# Side-chain substitutions in a minibinder for a SET domain methyltransferase

The target is a SET domain-containing protein-lysine N-methyltransferase from Alphaproteobacteria.

Target sequence: MLTVSTYVAPSAIEGLGVFAGEFIERGRLLWSLNPKFDIFIYPGEIEGFPPHMQDFIARYSYPHLEMPGVVIVDCDNGRFMNHILTPNTDFRIFDTGYALVDIAQGDEITCNYHEFDPAFAGYFPNAQAAVSESRLHAGGS

Starting binder, 76 residues: REFYFVANGVEFILETEMSAKELRRNRRILEQAHDALEQYDPEDVLDIELYYDEETDEYYFIVETKDGTYTYKLEQ

The predicted pose of the binder on its target:
């Protein structure tokens, strides 16, 4: 869950984003995993939900990294956080997020998915590419 | 959008309309695309694309090679 005031609005990065509702000092905790607001859905529970909720879970959940078969749905604004390579947050410690720099009220709060998602980092070592003819060679030539 | 997509230690340029957020939310799709690419000699692969059909809610992975273009229907 977000531990700071935020709001959701249109983002210059993509779609909707998370924006600071207050000034956030560098080094402040701004996100912490909390089962009361980051709902765990256990194996076998999904089939008991209405079809439109099963679709919602498939789209908006992410795996619990320590509990196999458990998925998480965030109840708060945190699920809208956008990716950027040079973000204003630090998510490298599991279950927590910190302000990497001062974040002004009204600034977009961003993260780098490479910091906490090793499967994403394994598929996308750089989340965006510049096109280059030489980049299709084995061994990164 | 273009992303560096790694399969079996080789970097490819993936063409897609999907965002980084959408790609991260579709791990089963990415796993299937990865597995499909492992079937090819990387030197024969010219281009790859991940396509989402909004009308059918279906994902397609398209591999263009020296010998032809191959389309895989991927499942969430």

The binder's first helix faces target Glu14, Asn82, His83 and the stretch from Tyr113 to Phe120. Its first strand runs alongside target Tyr123, Phe124 and Pro125, and its second helix reaches Asp117 and Tyr123. All structures and binding effects described here are computed predictions, not experimental measurements.

## Trial 1: Val6Ala, Ala20Met and Arg24Tyr

Binder Val6, in the first strand, shares a backbone hydrogen bond with target Tyr123 and touches Pro125. In the first helix, Ala20 rests against target His83, while Arg24 lies across Tyr113, Phe116 and Phe120 and forms a salt bridge with Asp117.

The predicted interface is far worse than that of the starting design, which remains the current lead. No reliable binding pose emerges, and the three effects cannot be separated.

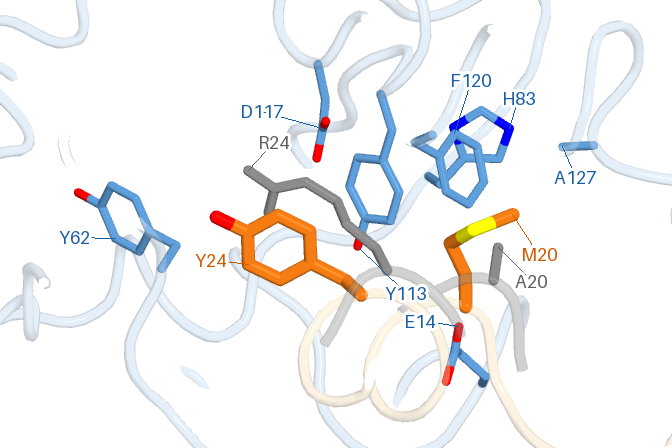
Arg24Tyr and Ala20Met overlaid on the earlier pose near target His83, Tyr113 and Asp117, with old side chains gray, new ones orange and target residues blue. In every panel, a dashed line is a polar contact in that particular model; the discussion ignores those that don't recur across predictions.

## Trial 2: Ala20Met

The small binder side chain beside target His83 is lengthened on its own. Modelling places this variant far below the current lead, and it is discarded.

Its placement is again uncertain. Methionine may not fit with the neighboring side chains as they stand, and this substitution could account for the first result.

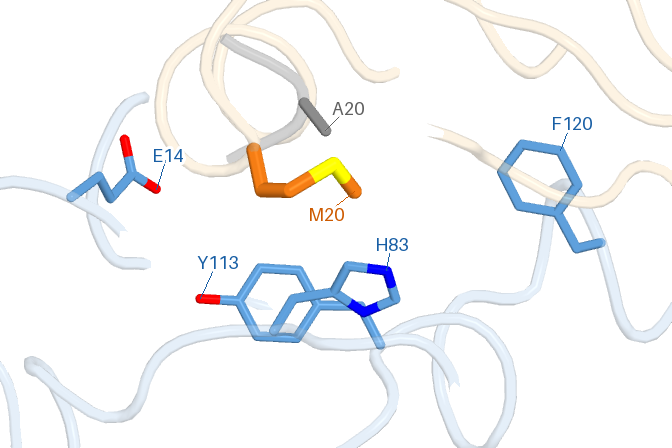
Ala20Met with target Glu14, His83, Tyr113 and Phe120.

## Trial 3: Lys21Ile, Arg24Tyr and Glu31Lys

Binder Lys21, in the first helix, touches target Glu14 and hydrogen-bonds to Asn82 and the backbone of Leu16 and Phe80. Arg24 pairs with target Asp117, and Glu31, in the second helix, only grazes Tyr123.

Compared with the current lead, this binder shows a predicted gain in affinity, and all three substitutions are kept.

Ile21 gives up the hydrogen bonds and sits against target Glu14 and Asn82. Tyr24 lies against Tyr113 and Phe120 and hydrogen-bonds to Asp117, so it plausibly suits both the aromatic and the acidic parts of this patch. Lys31 remains peripheral.

Elsewhere, binder Glu22 gains a salt bridge with target Arg59 and Arg28 reaches Ala58, although Arg25 comes close to the like-charged Arg59. Binder Ser19, Ala20 and Leu30 lose packing contacts. No single substitution can be credited.

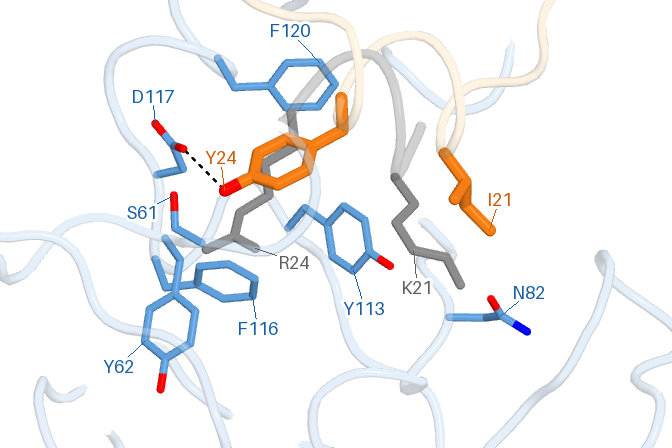
Arg24Tyr and Lys21Ile with target Asn82, Tyr113, Asp117 and Phe120.

## Trial 4: Ala20Met

In the current lead, binder Ala20 only brushes target His83, Phe120 and Ala127. The predicted consequence of placing methionine here is stronger binding, and the variant becomes the current lead.

Met20 nestles among target His83, His114, Phe120 and Phe124, where a flexible, nonpolar side chain can adapt to the rings. Binder Ile21 now reaches His83, Leu30 regains Tyr123, and Arg25 no longer crowds Arg59. The contrast with trial 2 suggests that the intervening substitutions shift the helix enough to open room for methionine.

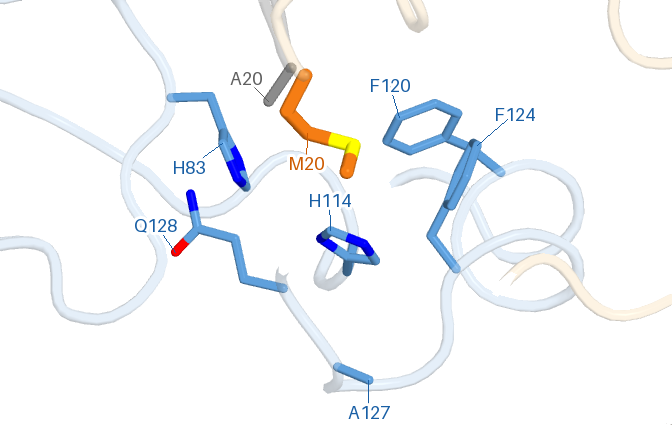
Ala20Met with target His83, His114, Phe120 and Phe124.

## Trial 5: Val6Ala and Tyr51Glu

Binder Val6 contacts target Tyr123 and Pro125, while Tyr51, in the third strand, has no lasting target contact. The modelled interface is likely better than that of the current lead, and both substitutions are carried forward.

Ala6 retains both contacts, as suits a hydrogen bond made by the backbone, and Glu51 stays clear of the target. Binder Tyr4 gains contact with target Asn126 and Glu11 with Pro125, while Leu14 leaves Phe124. A smaller residue may let the strand settle differently, but neither substitution is isolated.

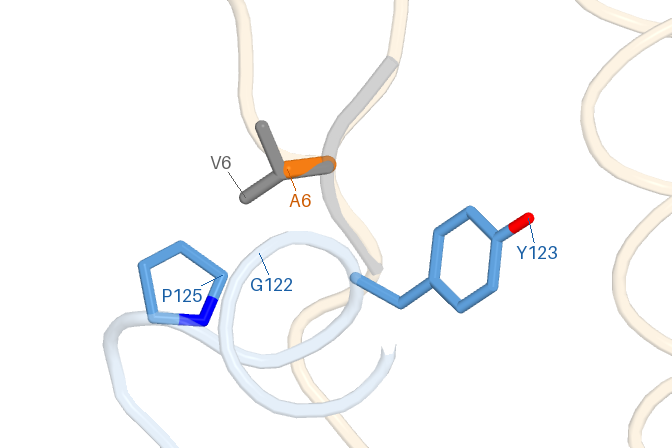
Val6Ala with target Gly122, Tyr123 and Pro125.

## Trial 6: Tyr4Gly, Arg27Lys and Ala36Ile

Binder Tyr4, in the first strand, leans on target Asn126. Arg27, in the second helix, forms a salt bridge with Asp117, hydrogen-bonds to the backbone of Ala58 and Ser61, and touches Phe120. Ala36, further along that helix, makes no consistent contact.

The calculation puts this variant far below the current lead, so it is dropped. It has no dependable pose, and either altered contact residue, or crowding by Ile36, could be responsible.

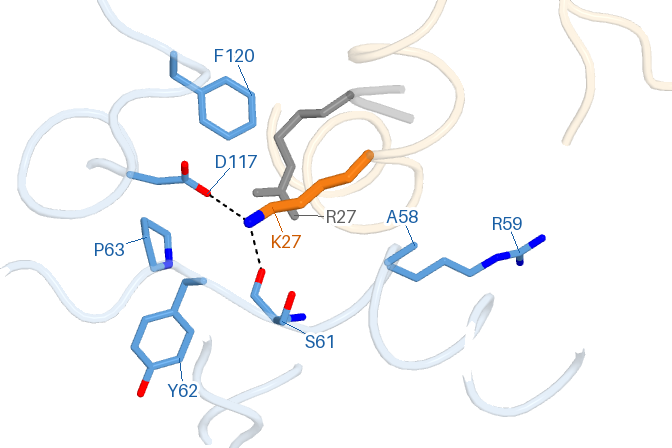
Arg27Lys with target Ala58, Ser61, Asp117 and Phe120.

## Trial 7: Tyr4Gly

Here the only change removes the binder ring beside target Asn126. Relative to the current lead, the variant shows a large predicted loss of affinity and is rejected.

The model cannot place it with confidence. Glycine removes the contact and favors strands poorly, so it may also loosen the segment that pairs with target Tyr123.

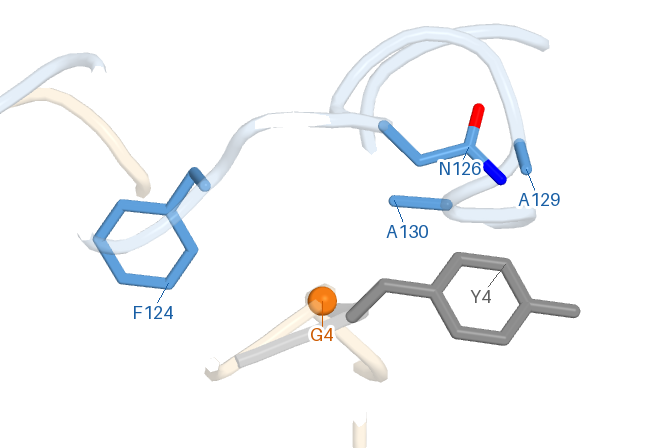
Tyr4Gly overlaid on the earlier pose near target Phe124, Asn126 and Ala129.

## Trial 8: Phe3Ala, Tyr24Ser and Arg28Glu

Binder Phe3, in the first strand, meets target Phe124, and Tyr24 contacts Tyr113, Asp117 and Phe120. Arg28, in the second helix, forms a salt bridge with Asp55 and touches Ala58.

The expected consequence is greatly weakened binding, and the current lead stands. No convincing pose remains. Two aromatic rings disappear and an acid replaces the partner of target Asp55, any of which could contribute.

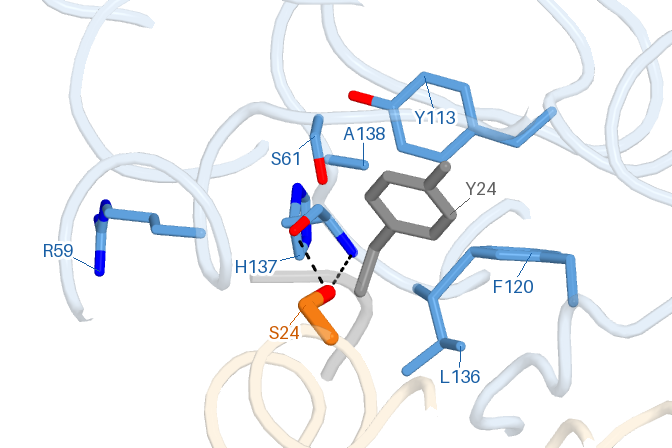
Tyr24Ser with target Arg59, Ser61, Tyr113 and Phe120.

## Trial 9: Ile48Leu

Binder Ile48 lies in the third strand, without a persistent target contact. The predicted interface with leucine is far worse than that of the current lead, and isoleucine is retained.

The pose becomes uncertain, which the contacts do not explain. Isoleucine's branching near the backbone suits strands and may support the binder's own fold.

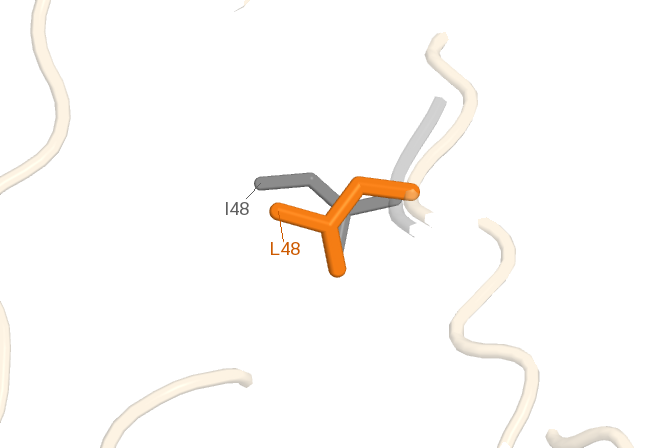
Ile48Leu overlaid on the earlier pose, with no target residue close enough to draw.

## Trial 10: Met20Ala, Ile21Lys and Tyr24Arg

These substitutions restore the original first helix. Binder Met20 sits among four target rings, Ile21 touches Glu14, Asn82, His83 and Tyr113, and Tyr24 hydrogen-bonds to Asp117 beside Phe120.

Modelling ranks the variant far below the current lead, and it is set aside. No reliable pose is found. The uncharged trio probably covers this ring-rich surface better as a group, although the original residues did support a pose in the starting design.

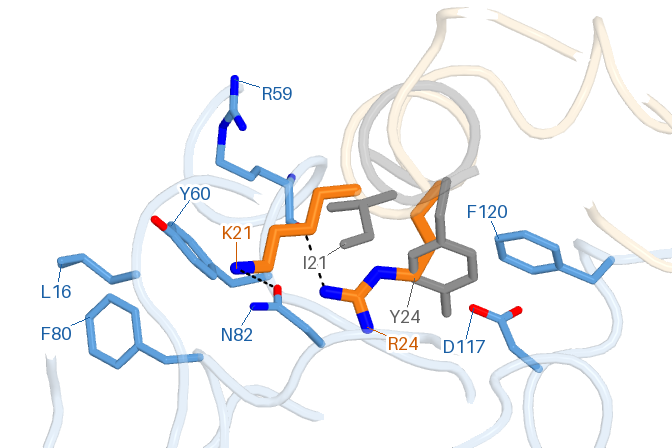
Tyr24Arg and Ile21Lys with target Phe80, Asn82, Asp117 and Phe120.

## Trial 11: Arg27Lys

Binder Arg27 links target Asp117 and Phe120 with the backbone of Ala58 and Ser61. Against the current lead, the lysine variant shows a steep fall in computed affinity, so arginine stays.

Its position on the target is unresolved. Lysine preserves the charge but lacks arginine's flat guanidinium group, whose several hydrogen-bond donors are probably needed to reach these partners together.

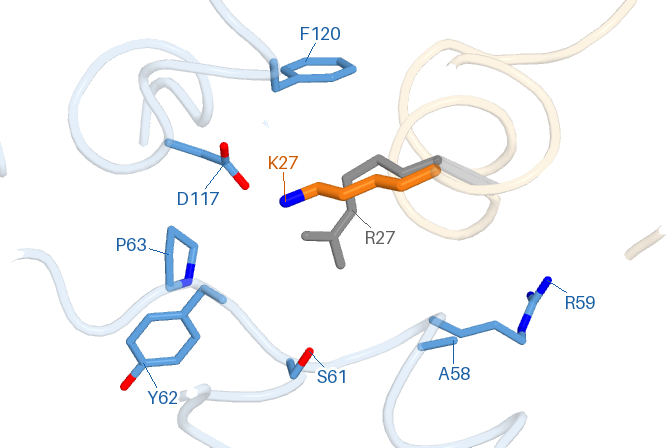
Arg27Lys overlaid on the earlier pose near target Ala58, Ser61, Asp117 and Phe120.

## Trial 12: Glu2Ala, Phe3Asp and Leu23Lys

Binder Glu2 skims target Ala130, while Phe3 and the first helix's Leu23 both press against Phe124. The modelled consequence is much weaker binding, and none of the substitutions is kept.

No trustworthy pose appears. Two charges beside a nonpolar ring are a likely cause, since burying them means stripping away water, but the individual effects are unknown.

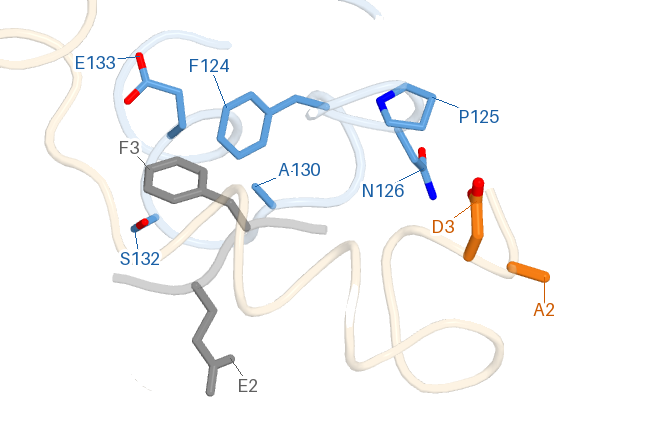
Phe3Asp and Glu2Ala overlaid on the earlier pose near target Phe124, Asn126 and Ala130.

## Trial 13: Asp44Glu and Asp57Gly

Binder Asp44 sits in a loop and Asp57 in the fourth strand, neither in regular contact with the target. The predicted interface is about equal to that of the current lead, which is unchanged. Both new residues also stay off the target, consistent with the neutral result.

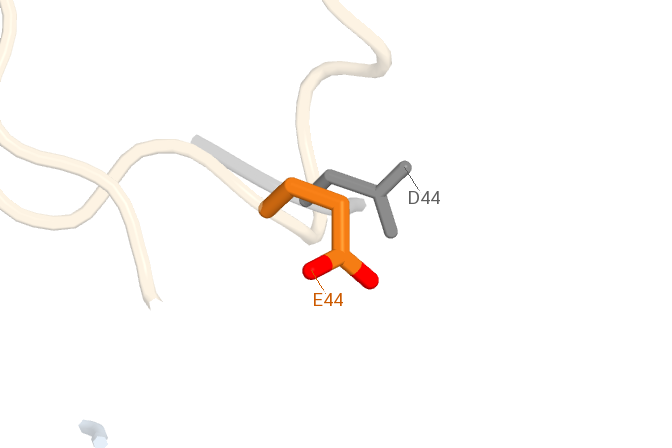
Asp44Glu, with no target residue close enough to draw.

## Trial 14: Tyr4Gly and Tyr52Glu

Binder Tyr4 touches target Asn126, whereas Tyr52, in the third strand, has no stable contact. The prediction places this pair far below the current lead, and it is discarded.

The pose is again undetermined. Tyr4Gly does this alone, so the result says little about Glu52 except that it offers no rescue.

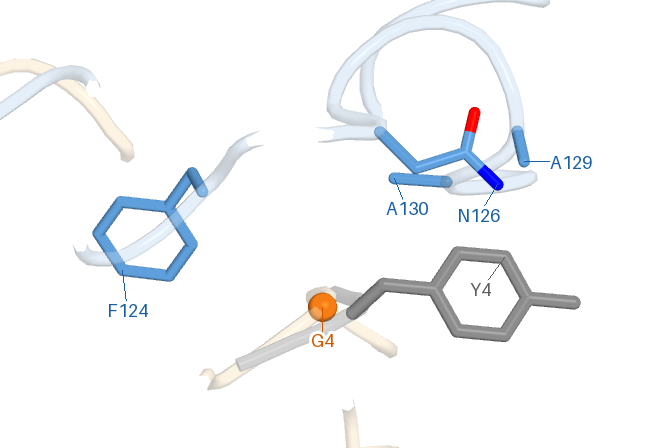
Tyr4Gly overlaid on the earlier pose near target Phe124, Asn126 and Ala130.

## Trial 15: Arg27Lys and Ile48Leu

One substitution alters the binder's partner for target Asp117, and the other a strand residue away from the interface. Compared with the current lead, predicted affinity drops sharply, and neither is adopted.

As with each substitution separately, no credible pose results, so neither appears to compensate for the other.

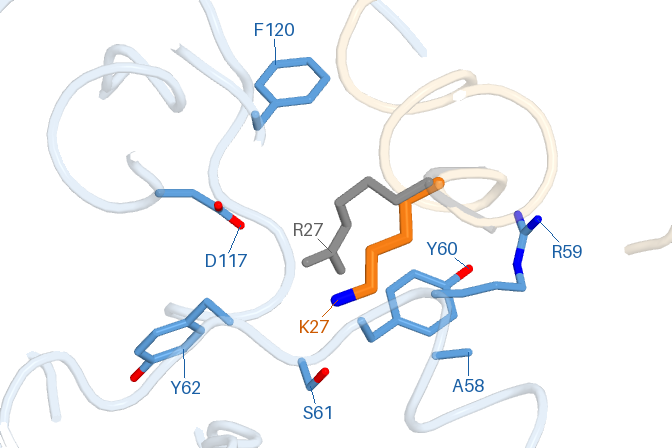
Arg27Lys overlaid on the earlier pose near target Ala58, Ser61 and Asp117.

## Trial 16: Ile21Phe

Binder Ile21 fits against target Glu14, Asn82, His83 and Tyr113. The predicted consequence of phenylalanine is greatly weakened binding, and the current lead is retained.

The model finds no secure placement. A broad, rigid ring may be too bulky for a space that accepts isoleucine and, in the starting design, a slender lysine.

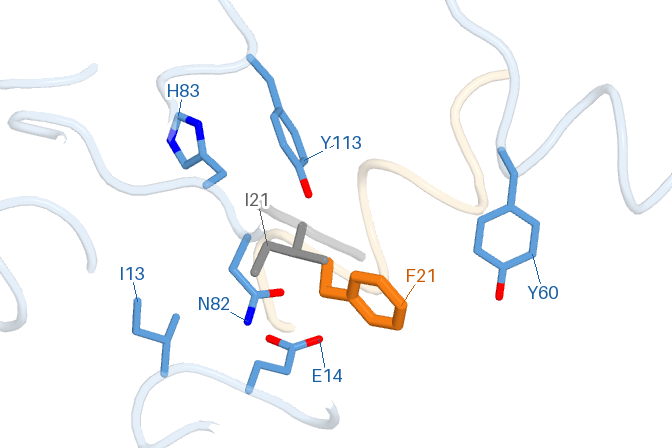
Ile21Phe overlaid on the earlier pose near target Glu14, Asn82, His83 and Tyr113.

## The resulting design

The best design comes from trial 5 and carries Val6Ala, Ala20Met, Lys21Ile, Arg24Tyr, Glu31Lys and Tyr51Glu. It is predicted to bind far better than the starting design, with a confidently modelled interface.

Final sequence: REFYFAANGVEFILETEMSMIELYRNRRILKQAHDALEQYDPEDVLDIELEYDEETDEYYFIVETKDGTYTYKLEQ

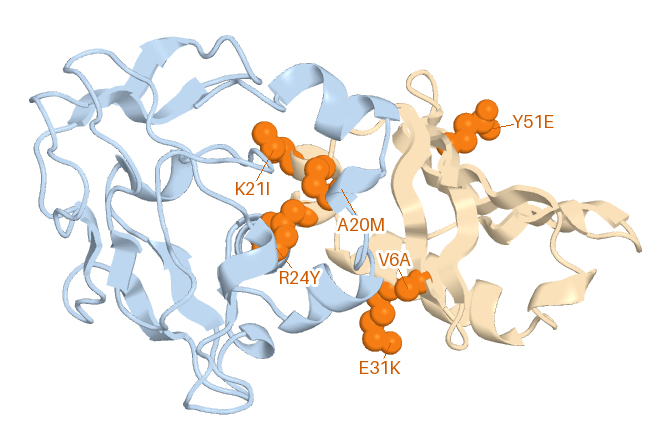
The final complex, with the target pale blue, the binder pale orange and side chains that differ from the start as orange spheres.

## What this target wants from a binder

The predictions favor a first helix that meets the target's rings with flexible Met20, compact nonpolar Ile21 and aromatic Tyr24, whose hydrogen bond engages target Asp117. These work as a set, since methionine helps only in the later background. The second helix supplies Arg27, linking target Asp117 to the backbone of Ala58 and Ser61, and Arg28, opposite Asp55.

Binder Phe3, Phe5, Leu23 and Leu30 provide nonpolar cover for target Phe124. The first strand also places Tyr4 against target Asn126 and pairs with Tyr123 through the backbone at position 6, where alanine suffices.

The clearest substitutions to avoid are glycine at binder position 4, phenylalanine at 21, lysine at 27 and, despite its lack of steady target contact, leucine at 48. Combinations that remove aromatic contacts or put charges beside target Phe124 are also disfavored in the predictions.